Heavy and Light Chain Substitutions Against a Terrabacteria Transcriptional Regulator

The target is a transcriptional regulator from the Terrabacteria group, possibly one domain of it.

Target sequence: MRMAQTRTRELGPAARPVAVAEDLDDASAPKASGRVELPRHIRWSGPPLTYDLSDRADRARVYEQVLREGTEDDVRFYVDADQLRELWDELVLPPAVRRAWADWLGRHRREM

Starting antibody, heavy and light chains, each numbered sequentially from its first residue: VH: EVQLQESGPSLVKPSQTLSLTCSVTGDSIAKSAWSWIRKFPGNKLEYMGYILPSGYTAYHPSLKSRISITRDTSKNQYYLQLNSVTTEDTATYYCARSFAGYWGQGTSVTVSS VL: DIVLTQSPATLSVTPGDSVSLSCRASQSVVLFLHWYQQKSHESPRLLIKYVSESLSGIPSRFSGSGSGTDFTLSINSVETEDFGMYFCQQNVEPPYTFGGGTKLEIK

In silico complex, binder last:
């Protein structure tokens, strides 16, 4: 019998690289909108949930999971840079993830 | 406009539990992050912790063993419980919506025999 | 935890003076540094968010600058209503922390 593979996310400075999409502010890429259900590799435990991206609370929960668990392509699809800044104080992120994205926002600041 | 108002006892004895209520008007408590902040004698501020729309809570490490933040969305209120208080917990306690500049008036709590 | 160190602890000035208040972080907070004012018998008020963004209704004599670990709140031509406590605060990572404050008082 084949053993089931379970991806376990380790939180720590050396656990794994943070997926930072350096081109996140490229307006040419399609973005998720409306009601979404996250892929299993992002939401790998618990029941399936549908999120409404027009709802601030749902958008924050989607961003948390995508930034923590997603690939660079997932980040490009689900995360809007302006909304990330607007939600910043409501996001629960591992320290390394939060640091990496704080740095990205600092390098890509459009307003002073 | 969002308004926050703290309520609870002004005097608590050492070893007891401090319980405070924040009543919110002008915003749905279910949709934002809500925090407790305290100011000690001597003007030191401490960000005690917060509760998110999901119900997730995060606490200052020095308080983690004795703090609890909860909410009742039907009453549009959220709560602070701080167990096993000492005189070091004497402070003015504020409820606040994260960084939006919405703070309650504060409530002074003295821990004394 | 990220420690924010404010200096000076007390700044005694005459109305009309221009002053600078310092906030230094123990590690980079990038641009996630905010300034609050607290006058006697009042709740704290957010003056400036994200280093330099003034809130609506904040007098133009208040400005912020800095990045990384070193930040400054500047007040051009202090007015009598400006006396009170000033705090910096970071939200780059939990636990969010405040500086120890600078008291701005009349000379």
């Amino acid at each position: 019998m084949r053993m089931a593979q379970t991806r376990t996310r380790e939180l720590g400075p050396a656990a794994r690289p943070v997926a930072v999409a350096e081109d996140l502010d490229d307006a040419s890429a399609p973005k998720a909108s409306g009601r979404v259900e996250l892929p299993r590799h992002i939401r790998w435990s618990g029941p399936p949930l549908t999120y409404d991206l027009s709802d601030r609370a749902d958008r924050a929960r989607v961003y948390e999971q995508v930034l923590r668990e997603g690939t660079e392509d997932d980040v490009r699809f689900y995360v809007d840079a302006d909304q990330l800044r607007e939600l910043w104080d409501e996001l629960v992120l591992p320290p390394a993830v939060r640091r990496a994205w704080a740095d990205w926002l600092g390098r890509h600041r459009r307003e002073m | 406009e969002v308004q926050l108002q703290e309520s609870g006892p002004s005097l608590v004895k050492p070893s007891q539990t401090l319980s405070l209520t924040c009543s919110v008007t002008g915003d749905s408590i279910a949709k934002s992050a809500w925090s407790w902040i305290r100011k000690f004698p001597g003007n030191k501020l401490e960000y005690m912790g917060y509760i998110l729309p999901s119900g997730y809570t995060a606490y200052h490490p020095s308080l983690k063993s004795r703090i609890s933040i909860t909410r009742d969305t039907s009453k549009n209120q959220y709560y602070l419980q701080l167990n096993s208080v000492t005189t070091e917990d004497t402070a003015t306690y504020y409820c606040a919506r994260s960084f939006a500049g919405y703070w309650g008036q504060g409530t002074s709590v003295t821990v004394s025999s | 935890d990220i420690v924010l160190t404010q200096s000076p602890a007390t700044l005694s000035v005459t109305p009309g003076d221009s002053v600078s208040l310092s906030c230094r972080a123990s590690q980079s907070v990038v641009l996630f540094l905010h300034w609050y004012q607290q006058k006697s018998h009042e709740s704290p008020r957010l003056l400036i968010k994200y280093v330099s963004e003034s809130l609506s209704g904040i007098p133009s004599r208040f400005s912020g600058s800095g990045s990384g670990t070193d930040f400054t709140l500047s007040i051009n031509s202090v007015e009598t209503e400006d006396f009170g406590m000033y705090f910096c605060q970071q939200n780059v990572e939990p636990p969010y922390t405040f500086g120890g404050g600078t008291k701005l008082e009349i000379k």

Every structure and binding effect described here is inferred by computation, not observed in an experiment.

Design 1. The starting antibody is the first working design. Two substitutions are made together: S98→Y in heavy CDR-H3 and F32→K in light CDR-L1. Does the pair help or hurt? Prediction: the pair is much less likely to bind, by the model, so the starting antibody remains the working design. Heavy S98 makes only slight contact with target D89, while light F32 rests against target W88, A102 and L105. Neither new side chain is placed reliably. A plausible reason is that a charged lysine poorly replaces an aromatic ring among largely nonpolar neighbors, though the tyrosine may share the blame.

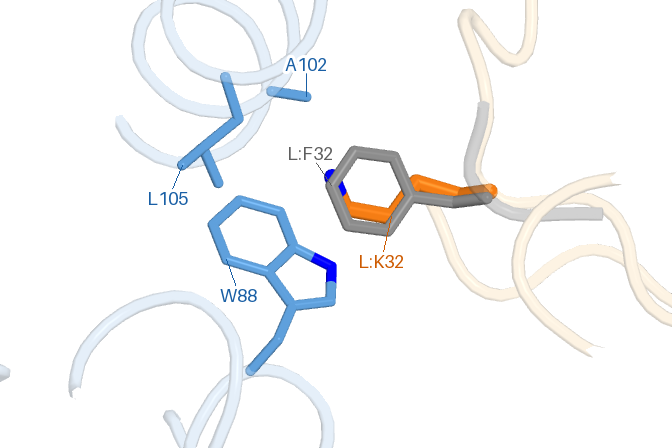
Close-up of light F32→K, the variant laid onto the earlier design's pose, with the old side chain gray, the new one orange and target residues W88, A102 and L105 blue. Throughout, dashed lines are the polar contacts of just the one model drawn; some don't hold up in repeat predictions, and the text doesn't count them.

Design 2. Still from the starting antibody, the light chain takes S52→Y in CDR-L2 and Y96→F in CDR-L3. What happens to predicted binding? Prediction: the effect is negative, and the working design does not change. Light Y96 H-bonds to target R98, and light S52 lightly touches target R109. The new positions are uncertain, so the replacement contacts cannot be read. Phenylalanine lacks tyrosine's hydroxyl, so a lost polar contact may contribute; the effect of the bulkier residue at 52 cannot be separated from it.

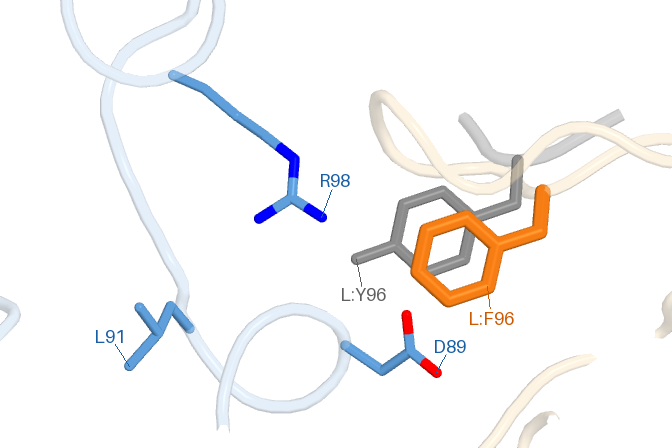
Close-up of light Y96→F with target residues D89, L91 and R98.

Design 3. Now S98→V in heavy CDR-H3 is paired with V29→M in light CDR-L1, again on the starting antibody. Is this a better binder? Prediction: no, it is less likely to bind, by the model, and the starting antibody is kept. Before the change, both residues are marginal: heavy S98 grazes target D89 and light V29 grazes target R99. Afterward, neither is confidently positioned. The contacts do not explain the result, nor do they show which substitution matters more.

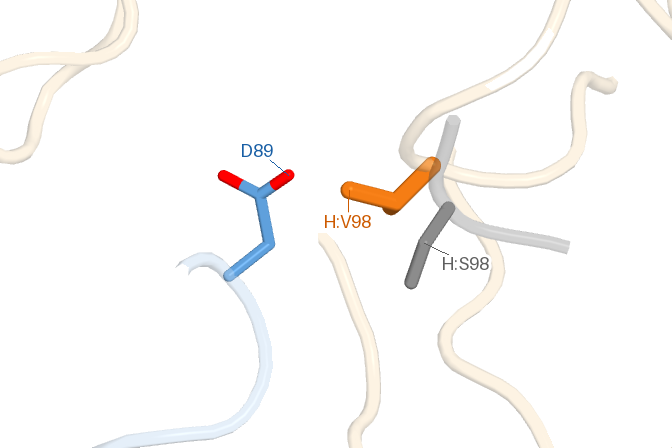
Close-up of heavy S98→V with target residue D89.

Design 4. The starting antibody next receives A33→G in heavy CDR-H1 and L31→I in light CDR-L1. Do these small changes matter? Prediction: they do, and the pair is predicted to stabilize the complex, so it becomes the working design. Heavy A33 only skims target E90, whereas G33 forms a backbone H-bond to it. Light I31 keeps the contacts of L31 with target G106 and R109, and the unchanged light N91 now also rests against target D89. Glycine's lack of a side chain may let the heavy backbone come closer to E90, but the two substitutions are not tested apart.

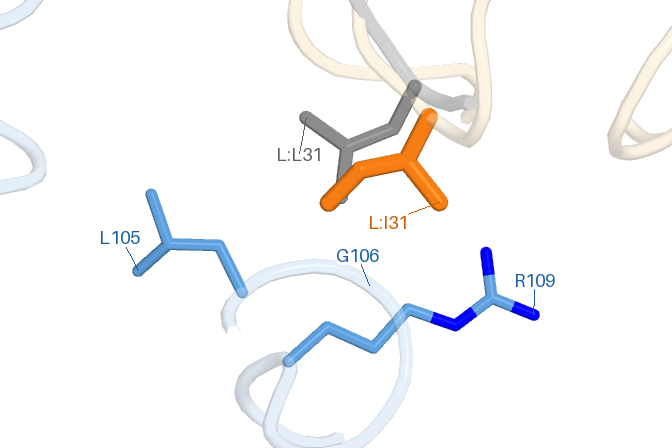
Close-up of light L31→I with target residues L105, G106 and R109.

Design 5. On that new working design, S54→T in heavy CDR-H2 is combined with N91→K in light CDR-L3. Does the predicted affinity rise or fall? Prediction: this version is more likely to bind, by the model, and is carried forward. Light N91 H-bonds to target D89; K91 forms a salt bridge with it instead, while keeping the backbone H-bonds to target W88 and R98. Heavy T54 rests against target R61, which S54 hardly reaches. Opposite charges at light 91 and target D89 offer a likely reason, with heavy T54 a possible contributor.

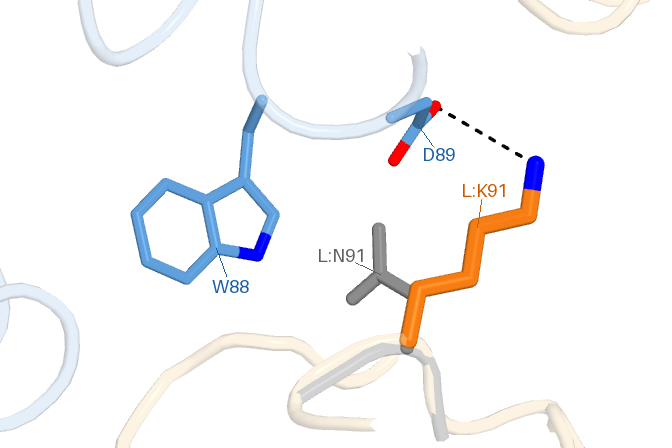
Close-up of light N91→K with target residues W88 and D89.

Design 6. What follows from P53→L in heavy CDR-H2 together with S28→Y in light CDR-L1? Prediction: essentially nothing, as the predicted effect is neutral and the working design stays. Heavy P53 touches target A57; L53 reaches R56, A57 and E90 and adds a backbone H-bond to E90. Light Y28 retains the backbone H-bond of S28 to target R99. Elsewhere, heavy K31 exchanges its salt bridge with target D55 for a backbone H-bond to R56, heavy T54 leaves R61, and light Y50 loses an H-bond to the backbone of R85. The gains and losses may simply offset each other.

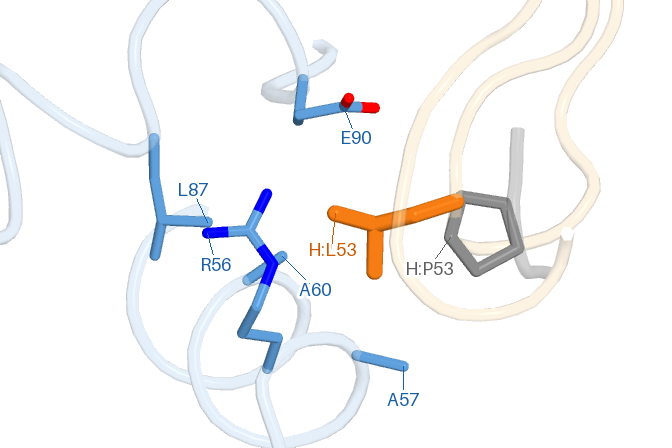
Close-up of heavy P53→L, the old binder laid onto the new pose, with target residues R56, A57, A60, L87 and E90.

Design 7. Within light CDR-L2, V51→I and E53→G are introduced into the working design. Can the loop absorb both? Prediction: apparently not; the pair is predicted to destabilize the complex and is not kept. Light E53 forms a salt bridge with target R110 and lies against M112, but G53 leaves only a slight touch on M112. Light I51 grazes target R109 just as V51 does, and light I31 loses its contact with G106. Removing a negative charge that faces an arginine is the likelier cause.

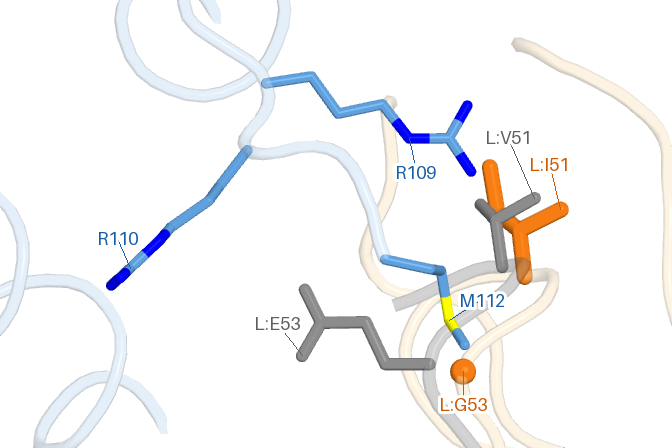
Close-up of light E53→G and V51→I with target residues R109, R110 and M112.

Design 8. Here V30→K in light CDR-L1 joins E53→N in light CDR-L2. How does the model respond? Prediction: the effect is strongly negative, and the working design is unchanged. Light V30 sits against target A102, and light E53 again supplies the salt bridge with R110 and the contact with M112. Neither replacement has a dependable position. Lysine may suit the nonpolar A102 poorly, and asparagine removes the charge at 53, but the size of each contribution is unknown.

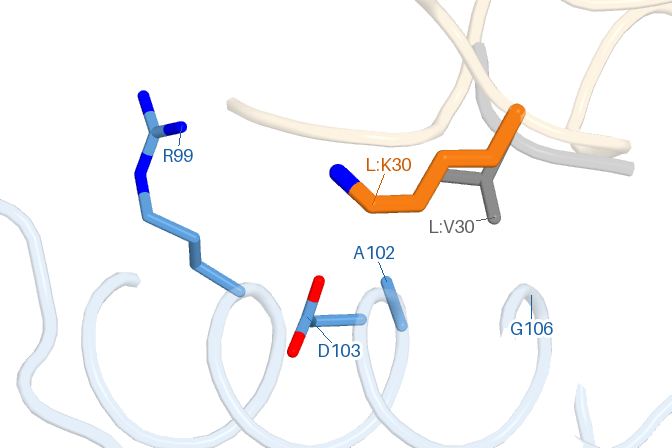
Close-up of light V30→K with target residues R99, A102, D103 and G106.

Design 9. Two heavy chain substitutions come together: P53→A in CDR-H2 and S98→V in CDR-H3, the latter seen earlier beside light V29→M. Is the result different in this setting? Prediction: yes, the predicted effect is positive, and this becomes the working design. Heavy V98 rests against target D89 and E90, which S98 only grazes. Heavy A53 touches A57 and R61 more lightly than P53 touches A57. In the light chain, Y50 and E53 both engage target R85, though E53 gives up M112. Valine's larger side chain may fill space better than serine, yet its benefit could depend on its partner or on the surrounding design.

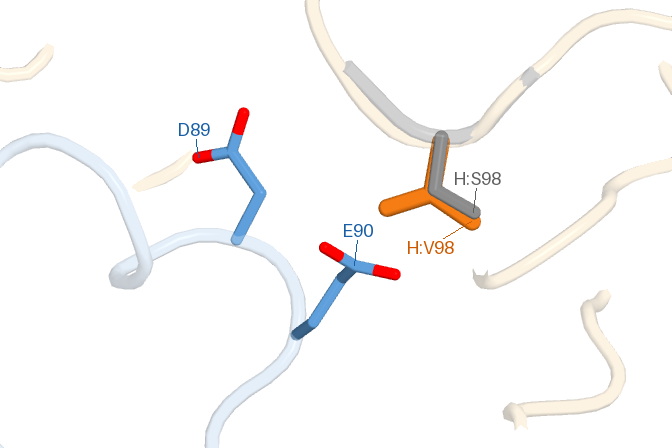
Close-up of heavy S98→V with target residues D89 and E90.

Design 10. Light CDR-L1 is changed at neighboring positions, V30→A and I31→N. Does it tolerate smaller and more polar side chains? Prediction: this design is less likely to bind, by the model, and the previous one is retained. Light A30 only brushes target A102, D103 and G106, where V30 sits firmly against A102. Light N31 keeps G106 but loses R109. Light Y50, P94 and Y96 also lose contacts, with R109, R98 and the D89 backbone respectively. Reduced nonpolar surface is a reasonable explanation, shared between the two positions.

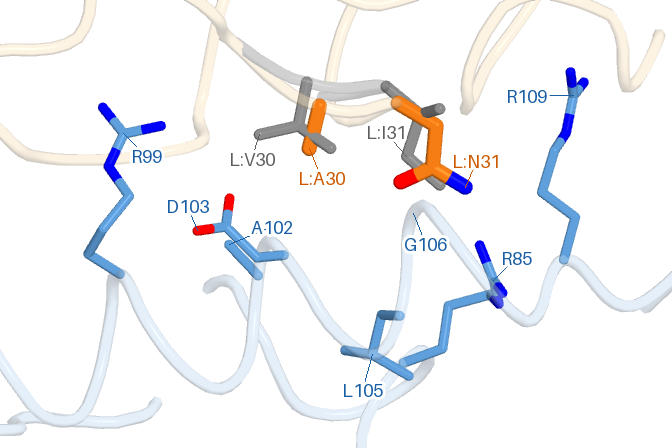
Close-up of light I31→N and V30→A with target residues R85, R99, A102, D103, L105, G106 and R109.

Design 11. Two lysines are replaced at once: K31→S in heavy CDR-H1 and K91→N in light CDR-L3. Are their charges needed? Prediction: the pair is predicted to destabilize the complex, so both lysines stay. Heavy K31 forms a salt bridge with target D55, while S31 merely skims R56. Light N91 H-bonds to target D89 but cannot form the salt bridge of K91, although the backbone H-bonds to W88 and R98 survive. Heavy F99 also loses R56 and E90. Two lost charge pairs are a likely cause, with no way to rank them.

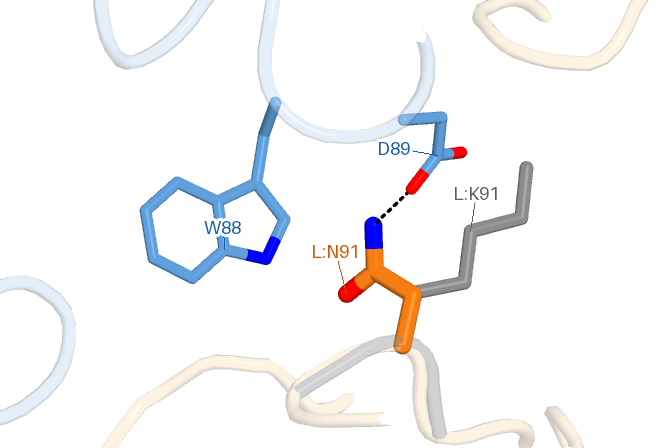
Close-up of light K91→N with target residues W88 and D89.

Design 12. The light chain now takes F32→N in CDR-L1 and P94→L in CDR-L3. Can a small polar residue stand in for the phenylalanine? Prediction: the complex is much less likely to form, by the model, and the working design is kept. Light F32 sits against target W88, A102 and L105, and light P94 against R98. Neither new side chain is modelled reliably. Asparagine's loss of aromatic, nonpolar surface fits the result, though P94→L may also contribute.

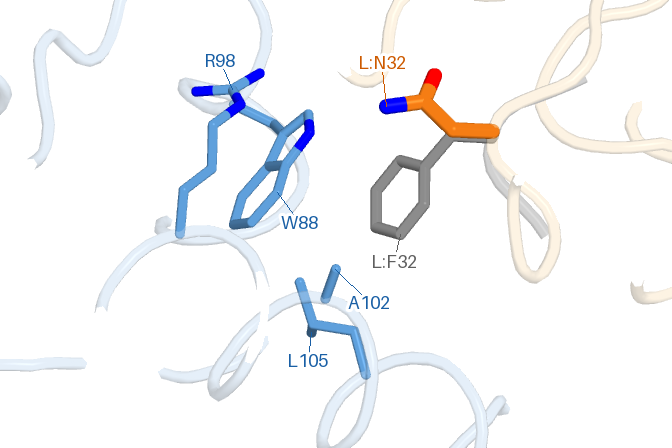
Close-up of light F32→N, the variant laid onto the earlier design's pose, with target residues W88, R98, A102 and L105.

Design 13. In the heavy chain, S32→Y in CDR-H1 and F99→S in CDR-H3 place an aromatic residue in one loop and remove one from another. Is the exchange worthwhile? Prediction: it is predicted to stabilize the complex and becomes the working design. Heavy Y32 rests against target R56, taking over a contact made by F99, while S99 H-bonds to E90. Heavy A53 and T54 both gain contact with A57. Heavy K31 trades its D55 salt bridge for a backbone H-bond to R56, and light Y50 loses its H-bond to the R85 backbone. A polar serine may suit the acidic E90 better than phenylalanine, but the pair is tested only together.

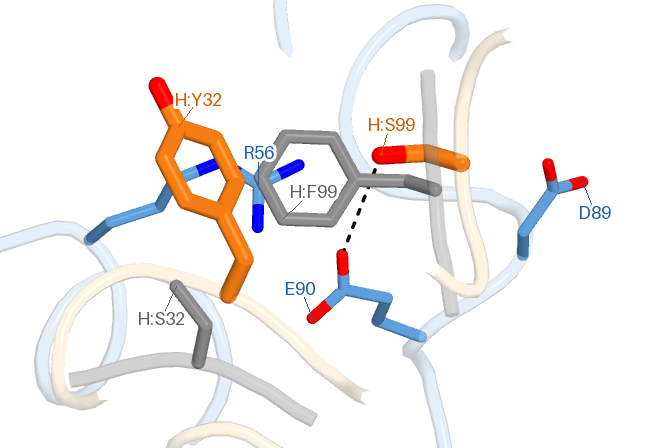
Close-up of heavy F99→S and S32→Y with target residues R56, D89 and E90.

Design 14. Do K31→R in heavy CDR-H1 and T54→G in heavy CDR-H2 shift the balance? Prediction: there is no clear change either way, and the working design stands. Heavy R31 preserves the backbone H-bond of K31 to target R56. Heavy T54 rests against A57 and R61, whereas G54 only grazes R61. Arginine keeps lysine's positive charge, which may be why that change is tolerated; the lost threonine contacts carry little visible cost in this pair.

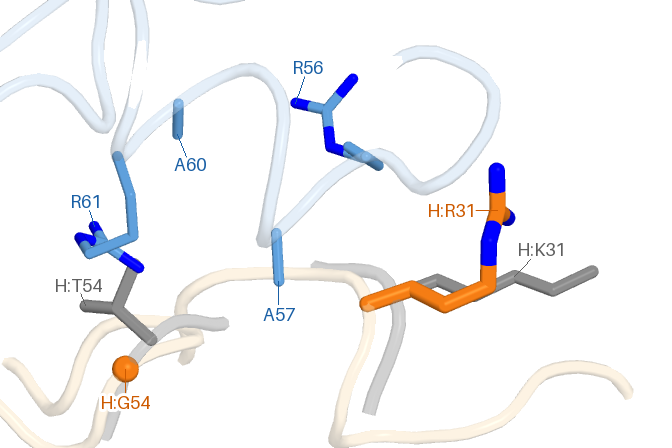
Close-up of heavy T54→G and K31→R with target residues R56, A57, A60 and R61.

Design 15. Light CDR-L1 takes V30→M and I31→D. Does a larger nonpolar residue beside an acidic one improve matters? Prediction: the effect is about neutral, so the working design is not replaced. Light M30 keeps A102 and adds R99 and D103. Light D31 exchanges the contacts of I31 with G106 and R109 for a salt bridge with R109. Light K91 loses its backbone H-bond to W88, and light Y50 swaps a backbone H-bond to R109 for side-chain contact. The new charge pair may be balanced by these losses.

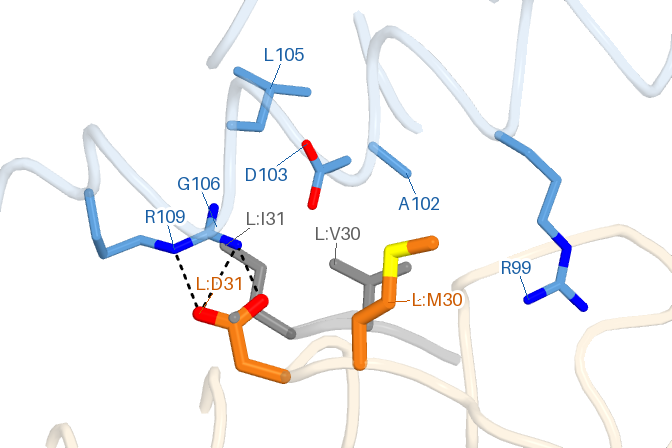
Close-up of light V30→M and I31→D with target residues R99, A102, D103, L105, G106 and R109.

The best design overall is Design 13, which is far more likely to bind than the starting antibody, by the model. Its heavy and light chains are: VH: EVQLQESGPSLVKPSQTLSLTCSVTGDSIAKYGWSWIRKFPGNKLEYMGYILATGYTAYHPSLKSRISITRDTSKNQYYLQLNSVTTEDTATYYCARVSAGYWGQGTSVTVSS VL: DIVLTQSPATLSVTPGDSVSLSCRASQSVVIFLHWYQQKSHESPRLLIKYVSESLSGIPSRFSGSGSGTDFTLSINSVETEDFGMYFCQQKVEPPYTFGGGTKLEIK

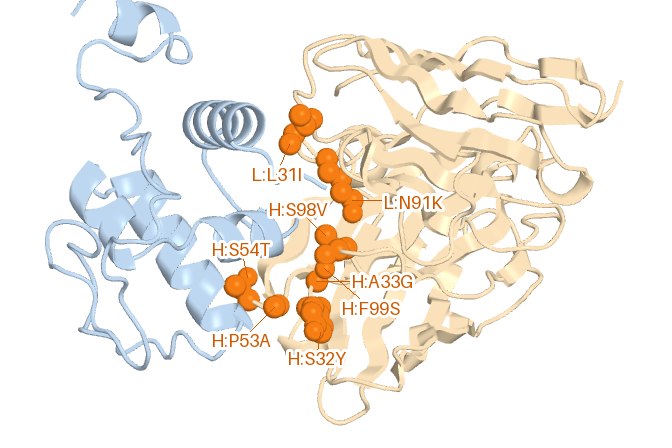
The whole final complex, target pale blue and binder pale orange, with the side chains that differ from the start as orange spheres.

What does this target want from a binder? The predictions favor a nonpolar, aromatic residue at light 32, facing W88, A102 and L105; both polar replacements coincide with large predicted losses, though each has a partner. Light 30 seems to need nonpolar bulk against A102: methionine is tolerated, while alanine and lysine appear in weaker designs. Light 31 accepts isoleucine, and perhaps aspartate, near R109.

Charge matters around these contacts. Lysine at light 91 suits D89, and glutamate at light 53 suits the arginines near the target's C-terminus; designs lacking either charge are predicted to be worse. At heavy 31, a positive residue looks safer than serine, although the salt bridge with D55 is not essential in every design.

Near E90, the predictions favor glycine at heavy 33 and serine at heavy 99, with tyrosine at heavy 32 against R56. Valine at heavy 98 helps in one pairing and not in another, so its value depends on context. Heavy 53 and 54 look more forgiving. Because every design combines two substitutions, these remain lessons about likely preferences, and testing each change alone would sharpen them.